# Designing an antibody Fv against a GIY-YIG domain-containing protein

Target, a GIY-YIG domain-containing protein from Gammaproteobacteria: MSDWKNIGMLDESDCDFSNYNNKIGVYKGELDGKLVYVGKATELNNGGYRKRLRDYTRISNSGRNYPAGLKMYRYKSNINISILMVTTVNEAVNLERETIKKLKPKWNNQA

Starting Fv (heavy chain H: and light chain L:, each numbered sequentially, with target residues left unprefixed): VH: QVQLQQSGADLVRPGASVKLSCTASGFTSTNYEIHWVKQRPEQGLEWIGRIYPNNGWTKYAPKFQDKATLTADTSSNTAYLQLSSLTSEDTAVYYCGRLQIPSSWGQGTTLTVSS VL: DIVMTQSQKLMSTSVGDRVSITCKASQIVFDVLAWYQQKPGQSPKPLIYLASNRYTGVPDRFTGSGSGTDFTLTINNVQSDDLADYFCLQQSSALRTFGAGTKLELK

The two are predicted to dock like this:
């Protein structure tokens, strides 16, 4: 079993995920201890995790305008984030798919 | 189930500082936050701030930005609230708690600031 | 800061009555609102999370409703054991804020 790293709450006003800038991989969100979403960060040269996670909390919803993204925003102050870092985009894509299939998070499309 | 045990009542003089403790037990997750709440006699609850012990990240209400300092020691599962430059307005019961689900609260620590 | 207003500071009622305690947010908080009960000399006890969900062990005579800015805690068939202060808490913002509380007393 892979070791998830807990990196804090999604809505961290004094934390902008700077330690994860240009890092990539899979993340999971837990709402009050229950797994609600699994996603991936793949922008190696444009922020990686930092950009992806901040898309959920910034004023514009352009990076999150889909049902699960809007729920991430709605509950951002109660969603805990954990990550599995990888080194290639293909690893992130494959790991996300496998993780969604295995864990069946509540807000991910299951079809 | 998270259980939170707070330090005992304290009587301090104006101008001093005090450090209140909150020890957590009964959970295995590393993803817990500890919130602190102030309640003065016959008044409501005021949120002071929270700390994420795993990395020491804090958030404070603006009113408490210069009054309170939150710290944590993960080896002992203990969070601390330090209050500085005490005045009579700091006389209150102070709660630590988890405000997520499941929510849990410590028993409270009574702080009395008196000459 | 999001201001949470409980317009009724004190409510008097009788056993068996239905009581509604209101809480209004100064900004949209969606459904990210909790209700707490506090009896004299005790820590706050959680009642309702996400506006309408009861915590385990909370009697079903306690119901929460509302979303956006207007929220209600309803106590049906009030019991003497329900004498307490009731507070709402918004958690939509990282800066949590409580309502000032509503004290429920029996006539």
């Amino acid at each position: 079993m892979s070791d998830w790293k807990n990196i804090g709450m999604l809505d961290e006003s004094d934390c902008d995920f700077s330690n994860y800038n240009n890092k990539i991989g899979v993340y999971k969100g837990e709402l009050d201890g229950k797994l609600v979403y699994v996603g991936k960060a793949t922008e190696l040269n444009n922020g990686g995790y930092r950009k992806r996670l901040r898309d959920y909390t910034r004023i514009s919803n352009s990076g999150r305008n889909y049902p699960a993204g809007l729920k991430m925003y709605r509950y951002k102050s109660n969603i805990n984030i954990s990550i599995l870092m990888v080194t290639t985009v293909n690893e992130a894509v494959n790991l996300e798919r496998e993780t969604i299939k295995k864990l069946k998070p509540k807000w991910n499309n299951q079809a | 189930q998270v259980q939170l045990q707070q330090s005992g009542a304290d009587l301090v003089r104006p101008g001093a500082s005090v450090k209140l403790s909150c020890t957590a037990s009964g959970f295995t997750s590393t993803n817990y936050e500890i919130h602190w709440v102030k309640q003065r006699p016959e008044q409501g609850l005021e949120w002071i701030g929270r700390i994420y012990p795993n990395n020491g990240w804090t958030k404070y209400a603006p009113k408490f930005q210069d009054k309170a300092t939150l710290t944590a020691d993960t080896s002992s599962n203990t969070a601390y609230l330090q209050l500085s430059s005490l005045t009579s307005e700091d006389t209150a019961v102070y709660y630590c708690g988890r405000l997520q689900i499941p929510s849990s609260w410590g028993q409270g620590t009574t702080l009395t600031v008196s000459s | 800061d999001i201001v949470m207003t409980q317009s009724q500071k004190l409510m008097s009622t009788s056993v068996g009555d239905r009581v509604s305690i209101t809480c209004k947010a100064s900004q949209i908080v969606f459904d990210v609102l909790a209700w707490y009960q506090q009896k004299p000399g005790q820590s706050p006890k959680p009642l309702i999370y996400l506006a309408s969900n009861r915590y385990t062990g909370v009697p079903d005579r306690f119901t929460g409703s509302g979303s956006g800015t207007d929220f209600t805690l309803t106590i049906n068939n009030v019991q003497s054991d329900d004498l307490a202060d009731y507070f709402c808490l918004q958690q939509s913002s990282a800066l949590r804020t409580f309502g000032a509380g509503t004290k429920l007393e029996l006539k």

Every structure and binding effect here is a computational prediction, not a measurement.

## L:D31Y

What happens when an aspartate in CDR-L1 becomes tyrosine?

Result: The mutant comes out far behind the starting design in the prediction. L:D31 hydrogen-bonds to Y75, on a target helix, and rests against it. The tyrosine mutant cannot be placed reliably, so its contacts are unknown, but a large ring may not fit where the short carboxylate does.

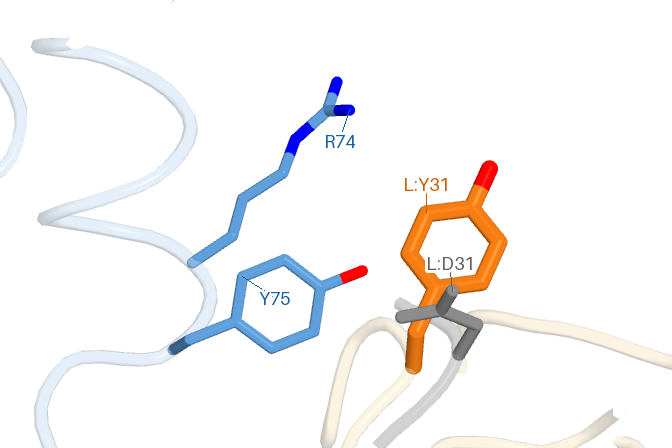
L:D31Y near target R74 and Y75, with the old side chain gray, the new one orange and target residues blue. Each close-up shows one of several predicted models, with close polar atoms joined by dashes; a bond that most other predictions lack is treated as absent in the text.

## H:T58K

How does lysine compare with threonine in CDR-H2?

Result: The change is predicted to be tolerated, without benefit. Both side chains only graze target D14. Opposite charges are close, yet no salt bridge forms, and the starting design remains the current lead.

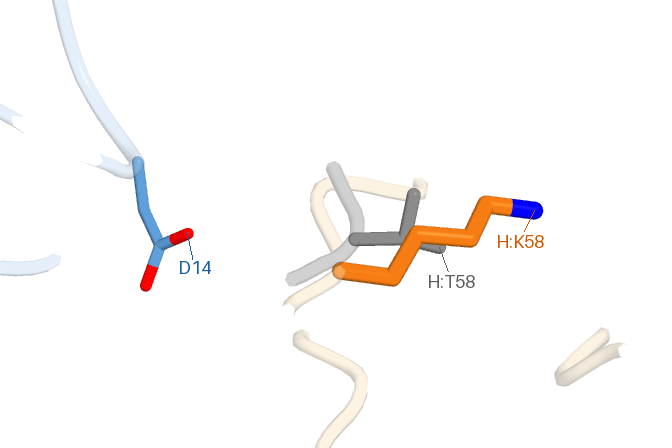
H:T58K beside target D14.

## H:K59T + L:D31I

What follows from shortening a lysine and making an aspartate hydrophobic?

Result: The modelled interface deteriorates sharply. H:K59 hydrogen-bonds to target S13 and L:D31 to Y75, whereas the mutant has no dependable binding position. Threonine may be too short, and isoleucine's side chain cannot hydrogen-bond. Either could be responsible, though the second echoes L:D31Y.

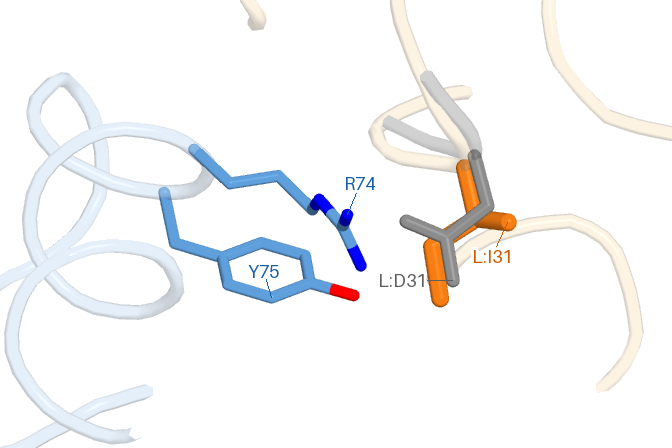
L:D31I near target R74 and Y75.

## L:F30L

Can leucine stand in for phenylalanine in CDR-L1?

Result: This mutant is predicted to be severely damaging. L:F30 lies against Y73 and R74 on the target helix, and with leucine the docking becomes uncertain. A flat ring probably suits these aromatic and arginine neighbours better than a branched chain.

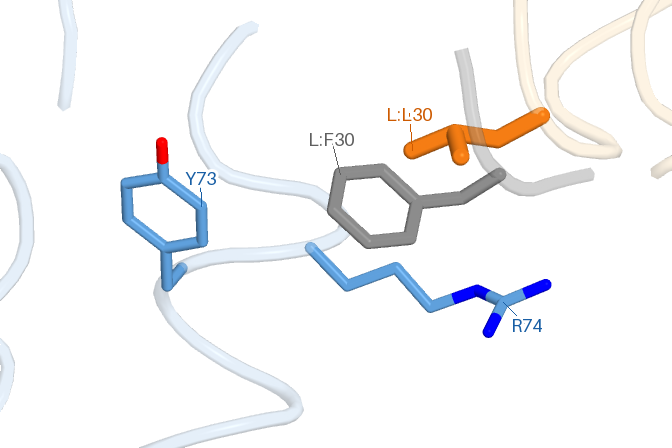
L:F30L near target Y73 and R74.

## H:E33N + L:L50E

What if one glutamate is removed and another introduced?

Result: The prediction is about level. H:E33 rests on target M9, close to the like-charged E12, while asparagine only skims M9, D32 and N80. L:E50 leans on Y75 as leucine does. In CDR-H3, H:R98 and H:Q100 pick up target D32 as H:I101 loses its packing there. Gains and losses may cancel, and neither change is kept.

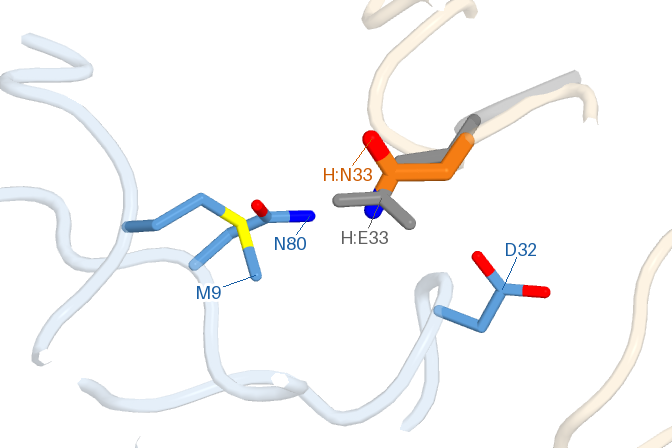
H:E33N near target M9, D32 and N80, with the old binder superimposed on the new pose.

## H:W57F + H:T58K

How does CDR-H2 respond to a smaller ring with a lysine beside it?

Result: The modelled interface holds steady. H:W57 covers target E12 and C15, but phenylalanine keeps only C15, and H:K58 makes no lasting contact. A new salt bridge from H:R50 to D14 may offset the lost packing. The current lead stays.

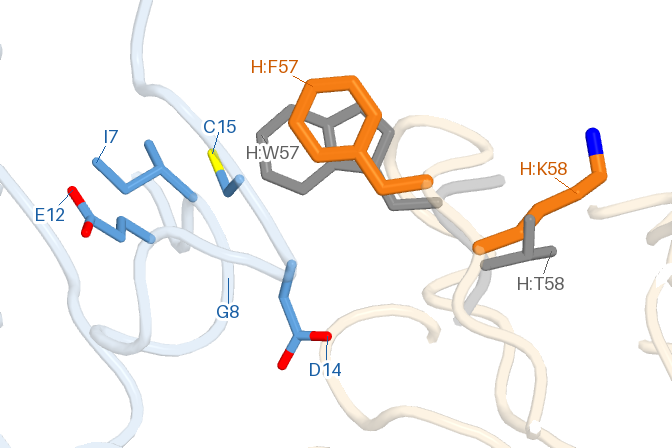
H:W57F + H:T58K near target I7, G8, E12, D14 and C15.

## L:Q91L + L:A94S

What do leucine and serine bring to CDR-L3?

Result: The mutant comes out ahead in the prediction and becomes the current lead. L:Q91 makes a backbone hydrogen bond to target N78, and L:L91 extends this bonding to S77. L:S94 gives up alanine's backbone bond to S77, only brushing it and D11. Meanwhile L:R96 gains a hydrogen bond to S77, and H:R50 a salt bridge to D14. The loop may sit better against the target, though neither change can be credited alone.

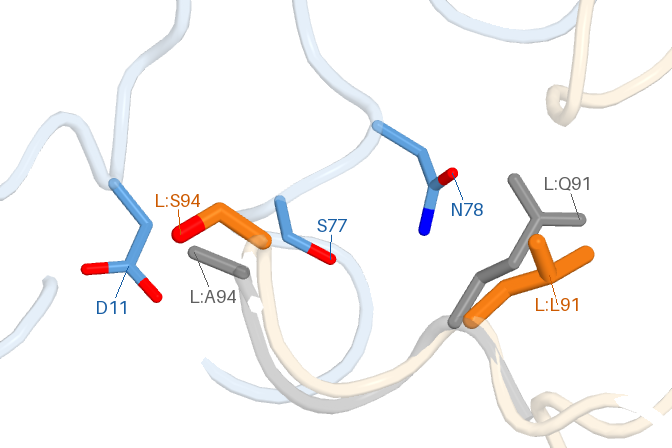
L:Q91L + L:A94S near target D11, S77 and N78.

## H:N54E + H:T58K

What is the effect of adding opposite charges to CDR-H2?

Result: Both are predicted to be tolerated as a pair, with no gain. Glutamate, like asparagine, hardly reaches target N6, and lysine just grazes D14. The salt bridge from H:R50 to D14 disappears at no evident cost. Neither change is retained.

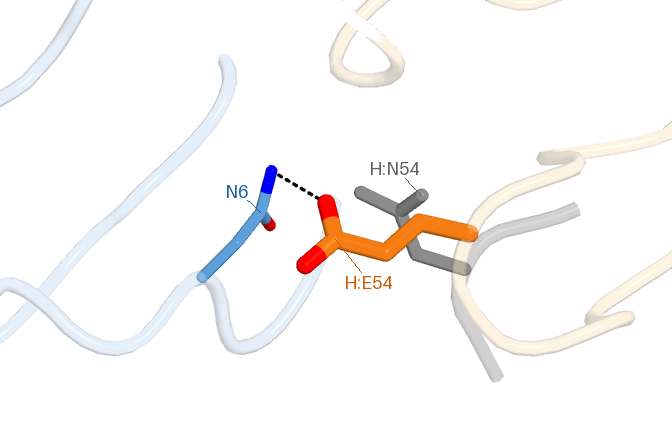
H:N54E beside target N6.

## H:E33Y + L:Y55A

What happens when CDR-H1 gains a tyrosine and CDR-L2 loses one?

Result: The modelled interface improves, and both changes join the current lead. H:E33 simply rests on target M9. Tyrosine keeps that contact, hydrogen-bonds to the M9 backbone and lies against D14, while removing a negative charge near an acidic loop. L:55 has no stable target contact in either form, so H:E33Y is the likelier contributor, although it is not tested alone.

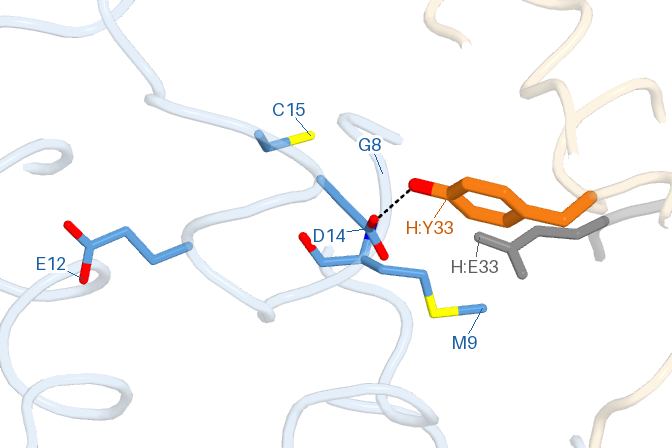
H:E33Y near target G8, M9, E12, D14 and C15.

## L:S94H

How does histidine fare in place of this CDR-L3 serine?

Result: It falls behind in the prediction. In the current lead, L:S94 hydrogen-bonds to target S13. Histidine loses that bond and makes only glancing contact with D11, S13 and S77, suggesting that a small residue fits better between these loops.

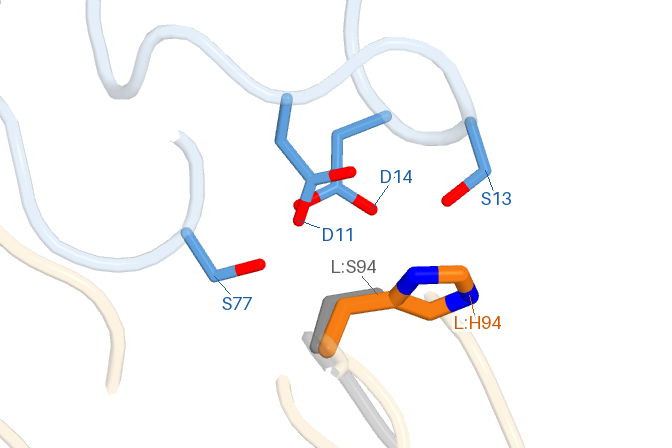
L:S94H near target D11, S13, D14 and S77.

## H:W57F + H:I101L

What comes of conservative swaps in CDR-H2 and CDR-H3?

Result: The mutant ties with the current lead in the prediction and is set aside. Tryptophan here only skims target D14 and D16, and phenylalanine skims I7. H:L101 replaces isoleucine's packing against D32 with a backbone hydrogen bond. H:Y52 loses its bond to N6 but settles against N80, so contacts seem to be traded evenly.

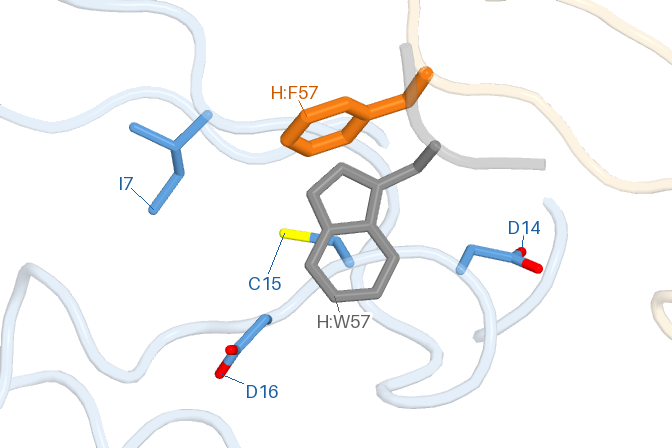
H:W57F near target I7, D14, C15 and D16.

## L:S93L

What does a larger hydrophobic residue do at L:93?

Result: The change is predicted to be damaging. Serine and leucine both touch target S77 only lightly, so the contacts do not explain the decline.

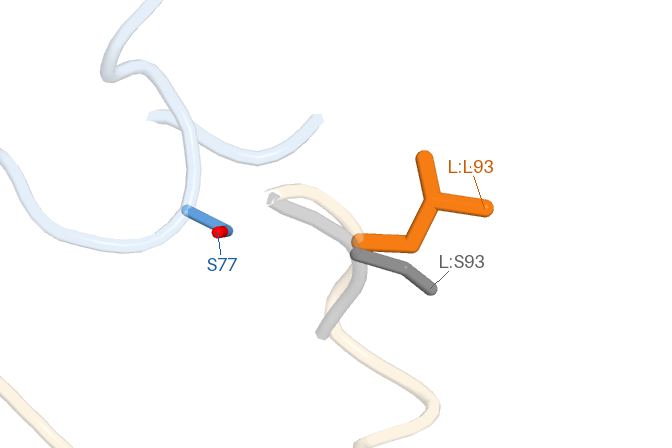
L:S93L beside target S77.

## L:F30Y + L:R96Y

How do tyrosines in CDR-L1 and CDR-L3 affect the complex?

Result: The modelled interface deteriorates greatly. L:Y30 still lies against target R74, as phenylalanine does. L:R96, however, hydrogen-bonds to N78 and to S77, including its backbone, and tyrosine merely brushes S77. Losing arginine's long, flexible donor is the more visible cause, but the added hydroxyl at L:30 could also matter.

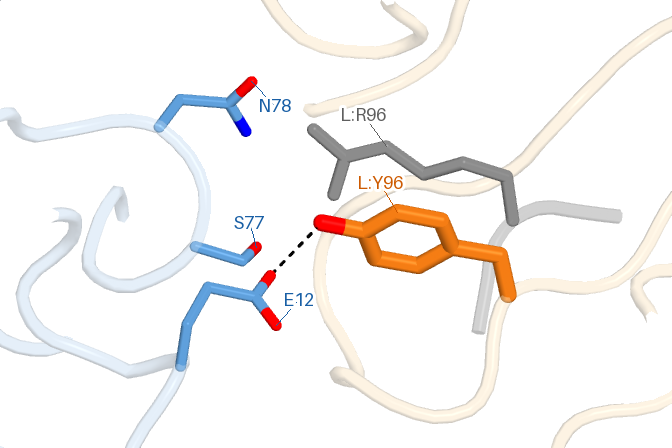
L:R96Y near target E12, S77 and N78.

## H:I101E + L:F30I

What follows from glutamate in CDR-H3 and isoleucine in CDR-L1?

Result: The mutant comes out far behind in the prediction. The contacts look unchanged, with H:101 against target D32 and L:30 against R74. Chemistry offers possible reasons: glutamate puts like charges together, and isoleucine removes the ring, as L:F30L does. Their shares cannot be separated.

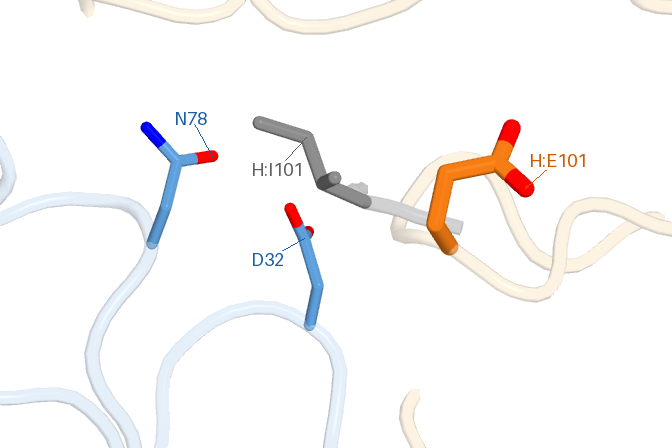
H:I101E near target D32 and N78.

## L:L91T + L:R96L

What if CDR-L3 exchanges a leucine for threonine and an arginine for leucine?

Result: The pair is predicted to be damaging. L:T91 keeps the backbone bond to target N78 but not the one to S77. L:L96 loses arginine's bonds to both and drops out of steady contact. A new bond from H:Q100 to the S77 backbone apparently does not compensate.

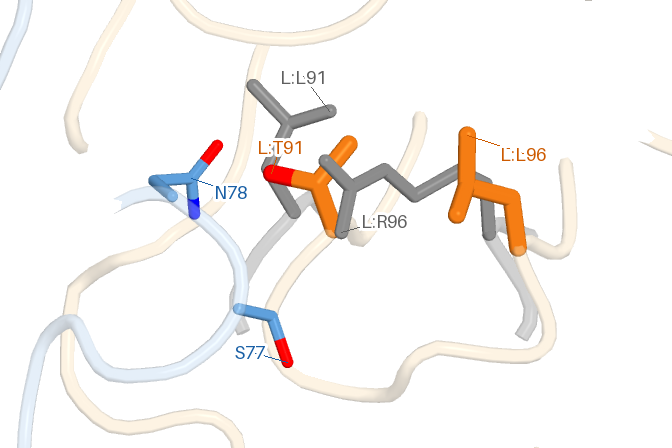
L:L91T + L:R96L near target S77 and N78.

## L:L91T

What does the threonine do on its own?

Result: It is predicted to be tolerated, and the current lead stays. L:T91 preserves the backbone bonds to target S77 and N78 and adds a further bond to N78, while L:S94 loses its bond to S13. This points to L:R96L as the main cause of the previous mutant's decline.

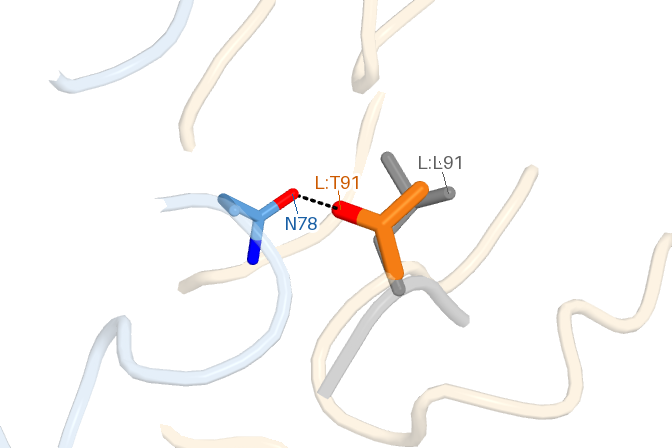
L:L91T beside target N78.

## H:P102K

How does CDR-H3 respond when proline becomes lysine?

Result: The change is predicted to be advantageous and is kept. H:P102 rests against target D32, whereas H:K102 makes a backbone hydrogen bond to it. Replacing proline frees a backbone NH and loosens the loop, which may explain the gain. Lysine's charge also suits aspartate, though no salt bridge appears. Elsewhere, H:Q100 settles against D32 and H:Y33 bonds to N80, while L:S94 loses its bond to S13.

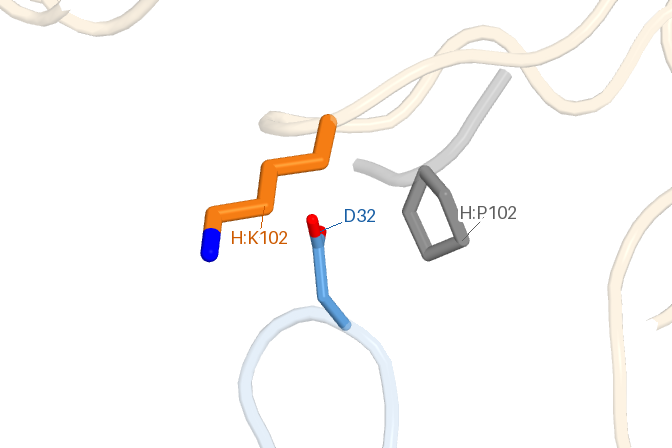
H:P102K beside target D32.

## The resulting design

The best design carries H:E33Y + H:P102K + L:Y55A + L:Q91L + L:A94S. It comes out far ahead of the start in the prediction, with a confidently modelled interface.

Final sequence: VH: QVQLQQSGADLVRPGASVKLSCTASGFTSTNYYIHWVKQRPEQGLEWIGRIYPNNGWTKYAPKFQDKATLTADTSSNTAYLQLSSLTSEDTAVYYCGRLQIKSSWGQGTTLTVSS VL: DIVMTQSQKLMSTSVGDRVSITCKASQIVFDVLAWYQQKPGQSPKPLIYLASNRATGVPDRFTGSGSGTDFTLTINNVQSDDLADYFCLQLSSSLRTFGAGTKLELK

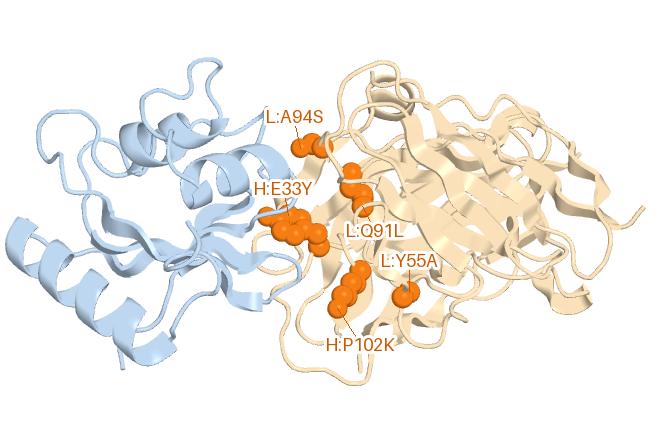
The whole final complex, with the target pale blue, the binder pale orange and side chains that differ from the start as orange spheres.

## What this target wants

At the target helix spanning Y73 to Y75, the predictions favor phenylalanine at L:30 and aspartate at L:31, with L:V32 and L:L50 also against Y75. Every mutant altering L:30 or L:31 falls far behind, though some carry a second change.

At the S77 and N78 loop, they favor hydrogen bonds from the L:R96 side chain and backbone bonds at L:91 and L:92. Leucine or threonine serves at L:91, while L:93 and L:94 appear best kept small.

Around target D32, they favor a hydrophobic residue at H:101 and lysine over proline at H:102. On the strands, the favored design sets H:Y33 against M9 and N80 and H:Y52 against N6, with H:W57 and H:K59 meeting the loop from S13 to C15. Charges added at the peripheral H:54 and H:58 bring no predicted benefit.

The predictions argue against replacing L:F30, L:D31 or L:R96, adding bulk at L:93 or L:94 and, less certainly, placing an acidic side chain against D32.